Redesigning a nanobody against ribosomal protein bS6

The site on small ribosomal subunit protein bS6 from Candidatus Coatesbacteria is a sheet face and adjoining loop where nonpolar side chains lie among acids, bases and hydroxyls. A binder has to cover the greasy parts without leaving polar groups unpartnered. All structures and binding effects here are computed, not measured.

Target sequence: MRDYETTVVLSPELEADRLEAKLDGLRQLFGEGVEIKDQGVQKLAYPINHHTQARYLMVFHKNEPERIADIEAKLRLDESVIRFLTCRGE

Starting nanobody: DVQLVESGGGLVQPGGSLRLSCAASESIFRFFFMAWYRQGPGEQRELVAVISLRGRTEYADSVKGRFTISRDNAKNMVYLLMSNLRPEDTAVYYCNRGFFEPWGQGTQVTVSS

A model of the two together, with the target as the first chain:
Amino acid sequence: MRDYETTVVLSPELEADRLEAKLDGLRQLFGEGVEIKDQGVQKLAYPINHHTQARYLMVFHKNEPERIADIEAKLRLDESVIRFLTCRGE
Amino acid sequence: DVQLVESGGGLVQPGGSLRLSCAASESIFRFFFMAWYRQGPGEQRELVAVISLRGRTEYADSVKGRFTISRDNAKNMVYLLMSNLRPEDTAVYYCNRGFFEPWGQGTQVTVSS
Repeated sequence: MRDYETTVVLSPELEADRLEAKLDGLRQLFGEGVEIKDQGVQKLAYPINHHTQARYLMVFHKNEPERIADIEAKLRLDESVIRFLTCRGE
Repeated sequence: DVQLVESGGGLVQPGGSLRLSCAASESIFRFFFMAWYRQGPGEQRELVAVISLRGRTEYADSVKGRFTISRDNAKNMVYLLMSNLRPEDTAVYYCNRGFFEPWGQGTQVTVSS
């Protein structure tokens, strides 16, 4: 088990009920004890997939290092996830 | 009202070292992730290093083992220590708060004999 911080950048176009369902899915994906801080919709420094704004989530989680590749594979398949970045340290 | 000011660039010989600094004017809402990017001549801006709020780091493969990112949250400063510099490290270096505005003006690093 190690501590990780994952940035998740979401499409700004999710309505409130779809956003909450997305957040619940992310909690399930990252596992028990995950902490998600929603920093809201922010202006992107450059356009990504034609978006000029995106929702900025900070995800603090504990996982075995072996699970990170699977988590990121699932994030890559999620249409609402524009970008993600995991900081592992070391 | 948020400013990012990069400094510490210059001309250095291959194998040399530089420490870049990034000063931000306000602290509590700006320092979630901090990152260094670079843009070489005729190239797209690329991510070089990231440091999270709690101090975890990631690096581009091309700089791993040579560059070290750090932050001083009390001083609202982010640093990039670059060692064993190569000509391909020549670029304008920018600090940024993750994927989001603002950009600073950058600081030029030139590695040439």

Numbering is sequential along each chain, not an antibody scheme. Every change is to the binder and is judged against the template, the best design so far.

Trial 1. Phe32Tyr + Arg56Phe alters CDR1, where Phe32 rests on target Tyr56, and CDR2, where Arg56 touches target Asp3, Cys87 and Arg88 and hydrogen-bonds to the Asp3 backbone. The pair is predicted to be advantageous and becomes the template. Tyr32 adds a hydrogen bond to target Gln42, while Phe56 spreads across target residues 3–5 and 87–89. Either could supply the gain.

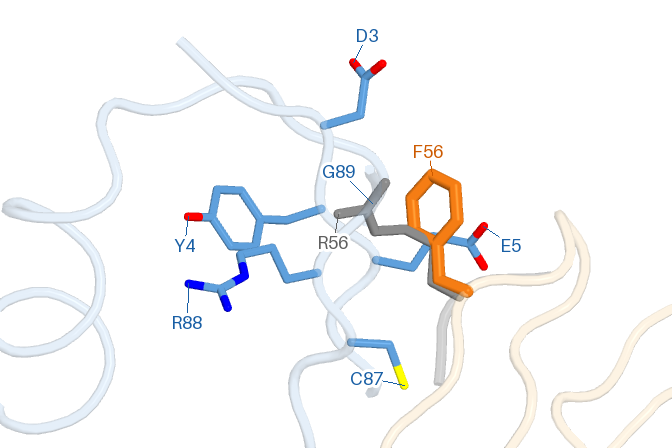
Arg56Phe beside target Asp3, Glu5, Cys87 and Arg88, with the old side chain gray, the new one orange and target residues blue. Each close-up shows one of several predicted models, with close polar atoms joined by dashes; the text counts only contacts that most of the models share.

Trial 2. Tyr32Val + Glu58Leu replaces the hydroxyl bonded to target Gln42 and a CDR2 acid that touches target Cys87 and bonds to the Arg88 backbone. The prediction is damaging. Val32 keeps only target Tyr56, and Leu58 meets target Leu85, apparently too little to repay two lost hydrogen bonds.

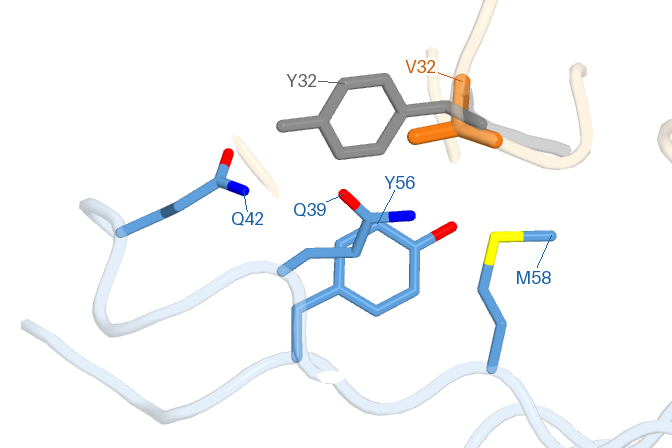
Tyr32Val near target Gln42 and Tyr56.

Trial 3. Arg97Asn + Phe100Lys changes CDR3, where Arg97 hydrogen-bonds to target Gln42 and Phe100 lies against target Val9, Gln42, Leu44, Ala54 and Tyr56. This is predicted to be severely damaging. No reliable binding pose emerges. Both a shortened hydrogen-bond donor and a charge in a largely nonpolar pocket are plausible causes.

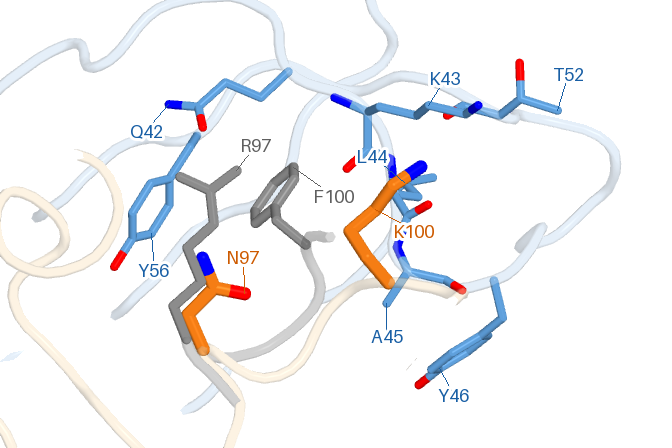
Arg97Asn + Phe100Lys laid onto the template's pose, near target Gln42, Leu44 and Tyr56.

Trial 4. Arg54Asn + Phe56Arg removes a CDR2 salt bridge to target Glu5 and the ring covering target residues 3–5 and 87–89. Severe damage is predicted, and the complex has no dependable arrangement. The starting design accommodated Arg56, which casts suspicion on Asn54 or the combination.

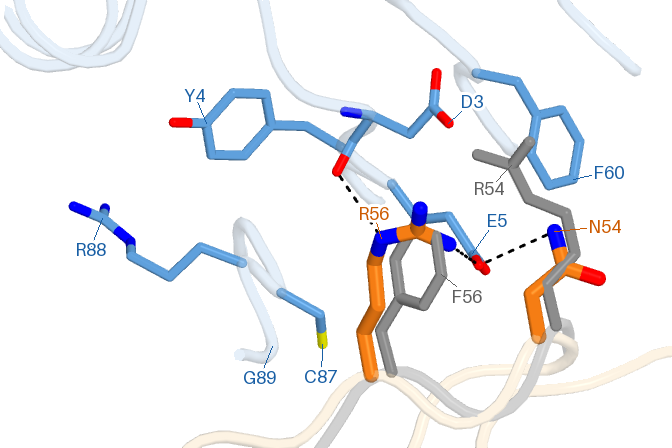
Arg54Asn + Phe56Arg near target Glu5, Phe60 and Arg88.

Trial 5. Phe33Arg + Glu101Ala replaces a CDR1 ring on target Thr7 and Leu85 and a CDR3 acid paired with target Lys43. The changes are predicted to be damaging. Arg33 hydrogen-bonds to target Thr7 but loses the packing; Ala101 keeps the backbone bond to target Lys43 without the salt bridge. Lost nonpolar cover may be the larger cost.

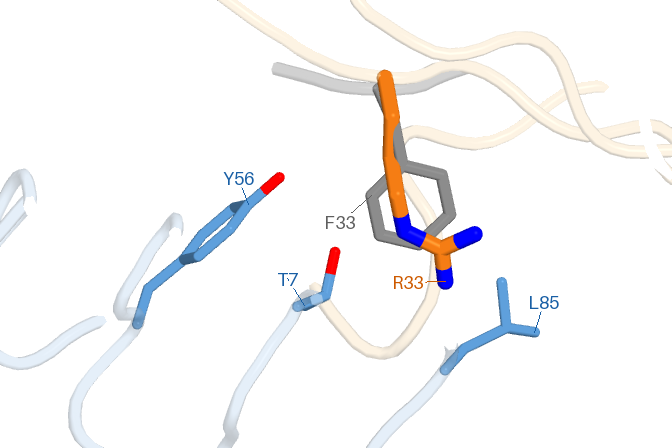
Phe33Arg near target Thr7, Tyr56 and Leu85.

Trial 6. Tyr32Lys exchanges the ring that lies on target Tyr56 and bonds to Gln42 for a flexible cation. Alone, it is predicted to be severely damaging. The nanobody finds no convincing pose, suggesting that this spot needs ring packing or dislikes positive charge.

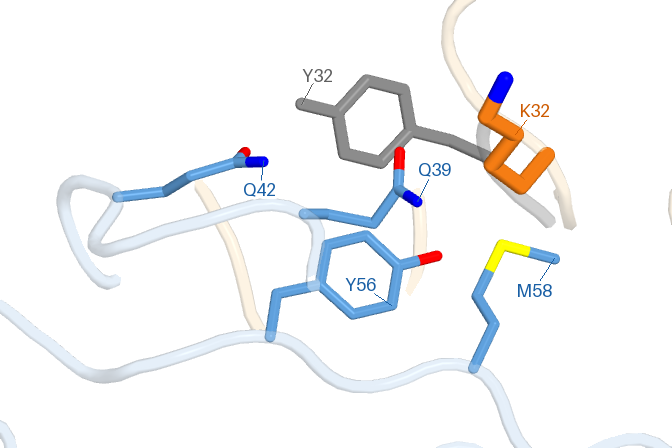
Tyr32Lys near target Gln39, Gln42 and Tyr56.

Trial 7. Arg97Glu reverses the charge of a residue hydrogen-bonded to target Gln42. The predicted effect is severely damaging, with the binding geometry left uncertain. One lost bond hardly explains so much; the arginine may also support the shape of CDR3.

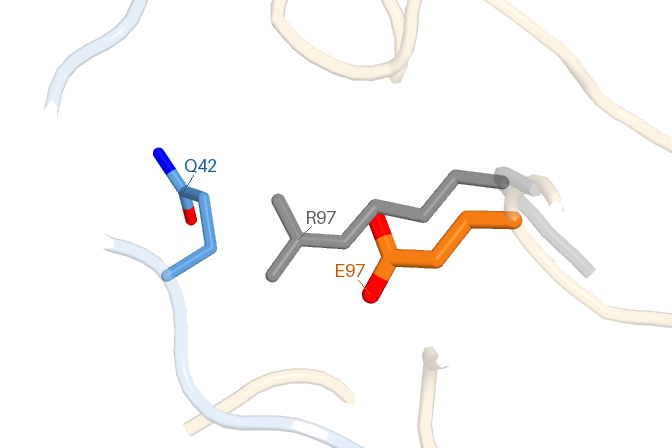
Arg97Glu beside target Gln42.

Trial 8. Phe31Asp + Leu53Ala replaces a CDR1 ring that only grazes target Gln39, Tyr56 and Met58, and a CDR2 leucine resting on that methionine. Together they are predicted to be advantageous, and both enter the template. Asp31 forms a salt bridge with target Lys37 and a backbone hydrogen bond to Gln39. Ala53 keeps its backbone bond to target Glu5, while binder Arg54 switches its salt bridge from target Glu5 to Glu35. The new charge pair at 31 is a plausible, though unisolated, cause.

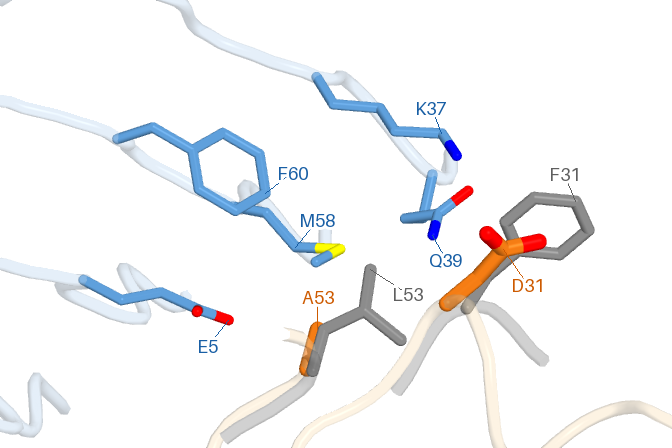
Phe31Asp + Leu53Ala near target Glu5, Lys37, Gln39 and Met58.

Trial 9. Gly98Leu adds a side chain at a CDR3 position with no consistent target contact. It is predicted to be advantageous and is carried forward. Leu98 reaches target Leu85, and binder Phe33 gains contact with target Glu5, Thr6 and Cys87. Filling a nonpolar gap probably outweighs the hydrogen bond that binder Glu58 loses.

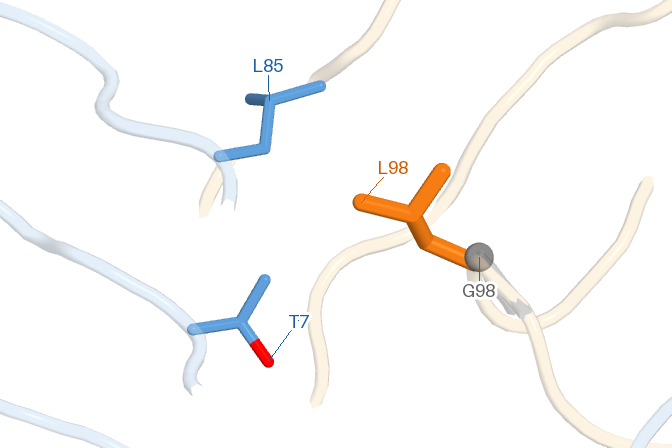
Gly98Leu near target Thr7 and Leu85.

Trial 10. Phe100Asp puts an acid where the ring meets target Val9, Leu44 and Tyr56. The change is predicted to be damaging. Asp100 bonds to the target Ala45 backbone, but the pocket packing disappears, as do hydrogen bonds from binder residues 31–33. A small charged group seems a poor substitute for nonpolar bulk.

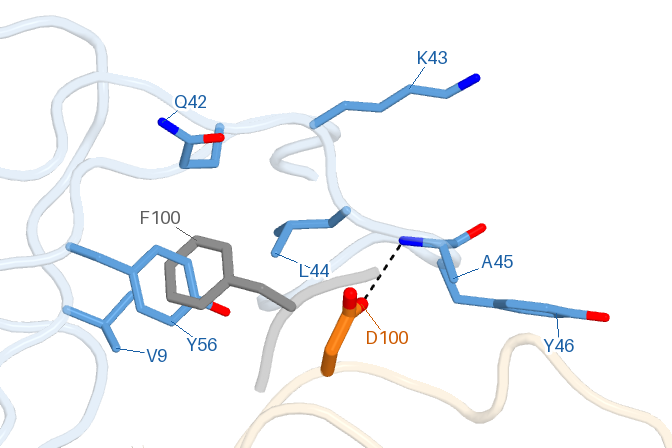
Phe100Asp near target Val9, Leu44, Ala45 and Tyr56.

Trial 11. Phe100Val places a smaller hydrophobe in that pocket, between target Leu44 and Tyr56. The predicted result is damaging. Val100 touches only target Gln42 and Tyr56, and binder Arg97 loses its hydrogen bond. Valine is probably too short.

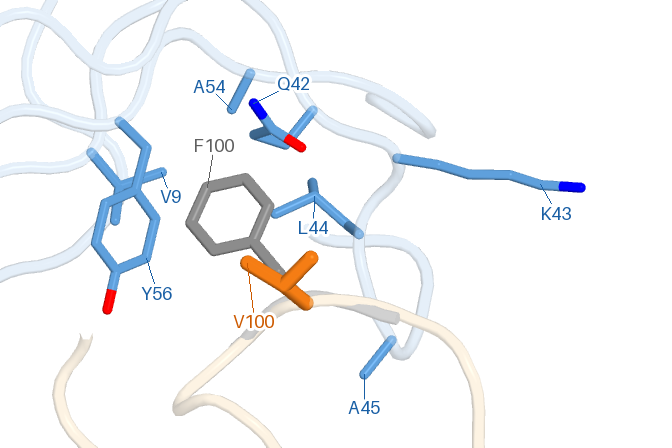
Phe100Val near target Gln42, Leu44 and Tyr56.

Trial 12. Arg54Leu + Gly55Ser replaces the arginine paired with target Glu35 and a glycine that skims target Glu5. The pair is predicted to be tolerated, with no clear gain, so the template stays. Leu54 preserves the backbone bond to target Glu5 and the packing on Glu5 and Phe60, while Ser55 adds little. The salt bridge appears dispensable.

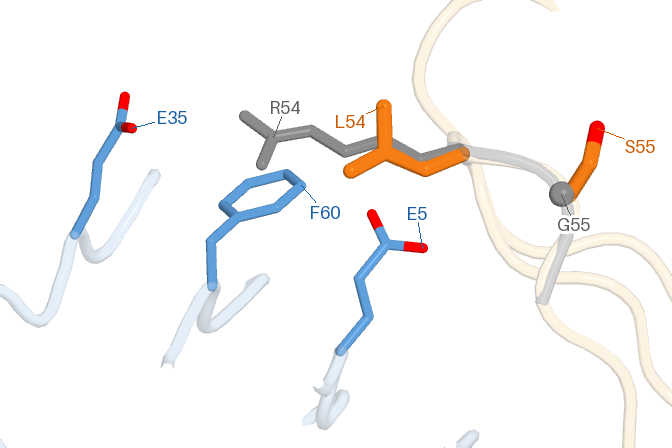
Arg54Leu + Gly55Ser near target Glu5, Glu35 and Phe60.

Trial 13. Phe33His + Ala53Asn alters the ring spanning target residues 5–7, Met58 and Cys87, and an alanine whose backbone bonds to target Glu5. This is predicted to be severely damaging. His33 hydrogen-bonds to target Glu5 and Thr7 but packs only on Met58, and Asn53 loses the backbone bond. New polar contacts apparently cannot offset those losses.

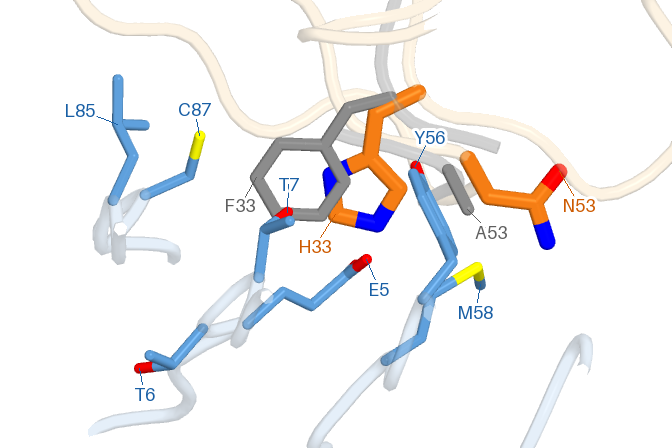
Phe33His + Ala53Asn near target Glu5, Thr7 and Met58.

Trial 14. Arg97Tyr + Phe100Leu changes the donor to target Gln42 and the ring beside target Leu44 and Tyr56. The combination is predicted to be damaging. Tyr97 makes no lasting contact, and Leu100 touches just target Gln42 and Tyr56. This trial cannot separate the two losses.

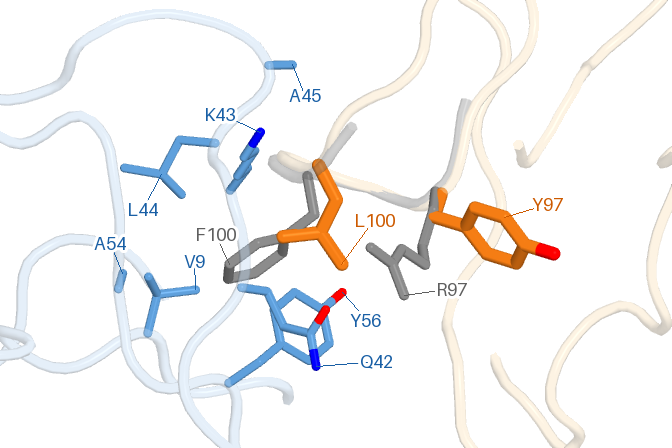
Arg97Tyr + Phe100Leu near target Gln42, Leu44 and Tyr56.

Trial 15. Phe33Tyr + Arg54Val adds a hydroxyl to the ring over target Thr7, Met58 and Cys87, and shortens a residue touching target Glu5, Glu35 and Phe60. The prediction is severely damaging. Tyr33 bonds to the target Glu5 backbone but leaves Met58 and Cys87, and binder residues 53 and 54 both lose their backbone bonds to Glu5. Either the hydroxyl or the branched valine may displace CDR2.

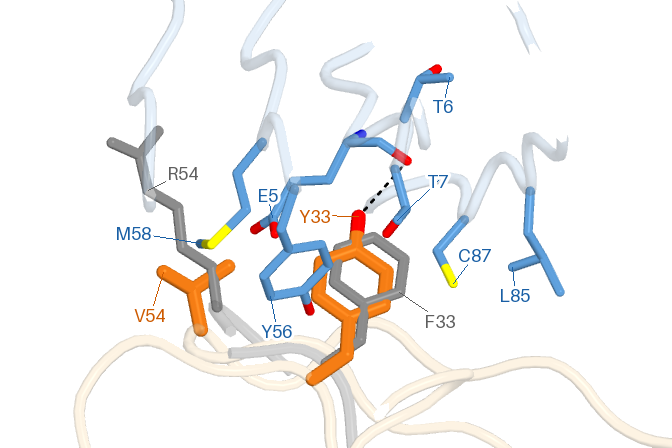
Phe33Tyr + Arg54Val near target Glu5, Thr7, Met58 and Cys87.

Trial 16. Ala53Leu + Arg54Leu changes two residues whose backbones bond to target Glu5, the second also pairing with Glu35. They are predicted to be tolerated, about level with the template, and are not kept. Both backbone bonds survive, and Leu53 covers target Met58 and Phe60. Backbone placement seems to matter more here than charge.

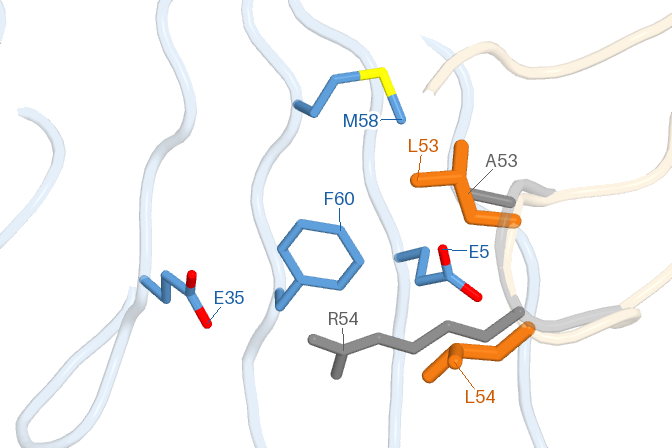
Ala53Leu + Arg54Leu near target Glu5, Met58 and Phe60.

Trial 17. Phe100Leu + Glu101Gly replaces the ring against target Val9, Leu44 and Tyr56, and the acid resting on target Lys43. The pair is predicted to be advantageous and becomes the template. Leu100 touches target Gln42, Leu44 and Tyr56, Gly101 retains the backbone bond to target Lys43, and binder Phe99 gains target Phe84. The contacts do not clearly explain the gain; glycine may let the loop settle. Compared with trial 14, leucine's effect appears to depend on its neighbors.

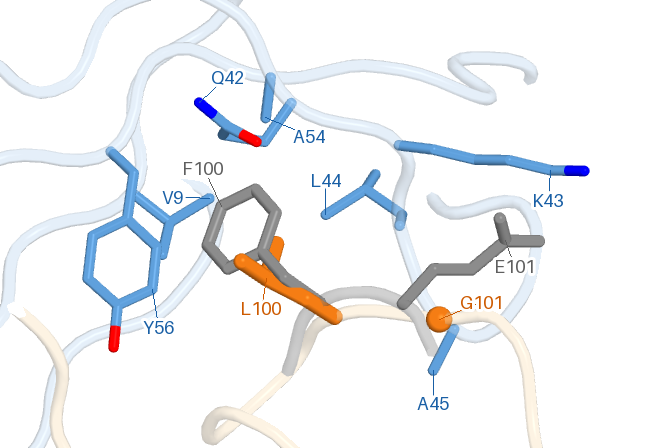
Phe100Leu + Glu101Gly near target Lys43, Leu44 and Tyr56.

Trial 18. Phe56Asp swaps the ring over target residues 3–5 and 87–89 for a carboxylate. It is predicted to be damaging. Asp56 retains only target Arg88 and Gly89 and sits near target Glu5, so lost coverage and charge repulsion probably both contribute.

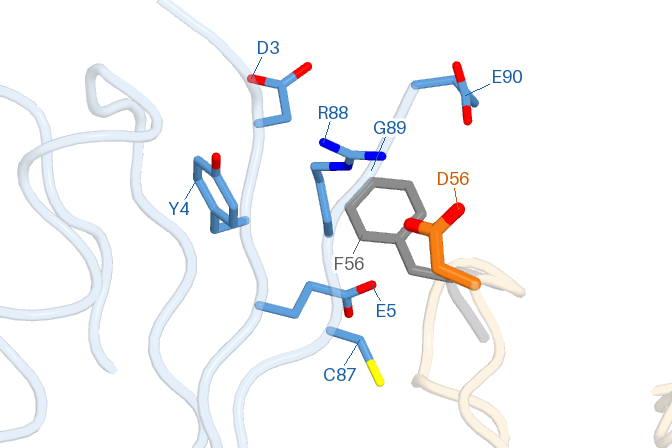
Phe56Asp near target Asp3, Glu5, Arg88 and Gly89.

The best design is the template from trial 17, predicted to bind far better than the start, with a confidently modelled interface. It carries Phe31Asp + Phe32Tyr + Leu53Ala + Arg56Phe + Gly98Leu + Phe100Leu + Glu101Gly.

Final nanobody: DVQLVESGGGLVQPGGSLRLSCAASESIFRDYFMAWYRQGPGEQRELVAVISARGFTEYADSVKGRFTISRDNAKNMVYLLMSNLRPEDTAVYYCNRLFLGPWGQGTQVTVSS

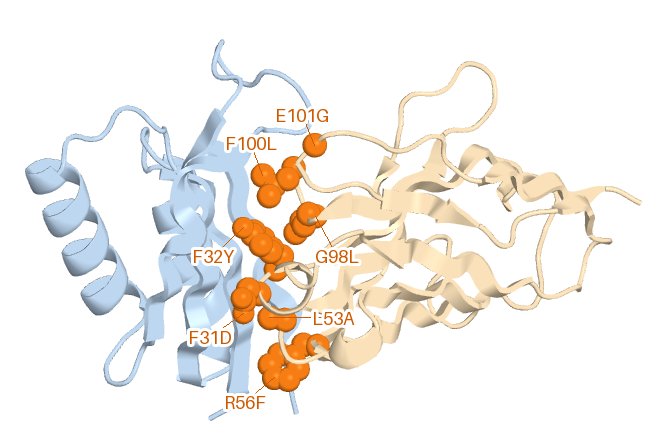
The final complex, with the target pale blue, the binder pale orange and side chains that differ from the start as orange spheres.

For this target, the predictions favor a nonpolar center: binder Phe33, Leu98 and Phe99 over the sheet around target Thr7 and Leu85, Phe56 beside target Cys87, and leucine or phenylalanine at binder 100 against target Leu44 and Tyr56. Around it they favor binder Tyr32 and Arg97 bonding to target Gln42, and an acid at binder 31 facing target Lys37. Backbone hydrogen bonds run from binder 53 and 54 to target Glu5, and from binder 99 and 101 to target Ala45 and Lys43. With those intact, binder 54 accepts arginine or leucine, and 101 needs no side chain.

The predictions disfavor lysine at binder 32, acids at 56, 97 and 100, and valine at 100. Polar replacements for binder Phe33 and asparagine or valine at 54 also look risky, although each was tried only alongside another change.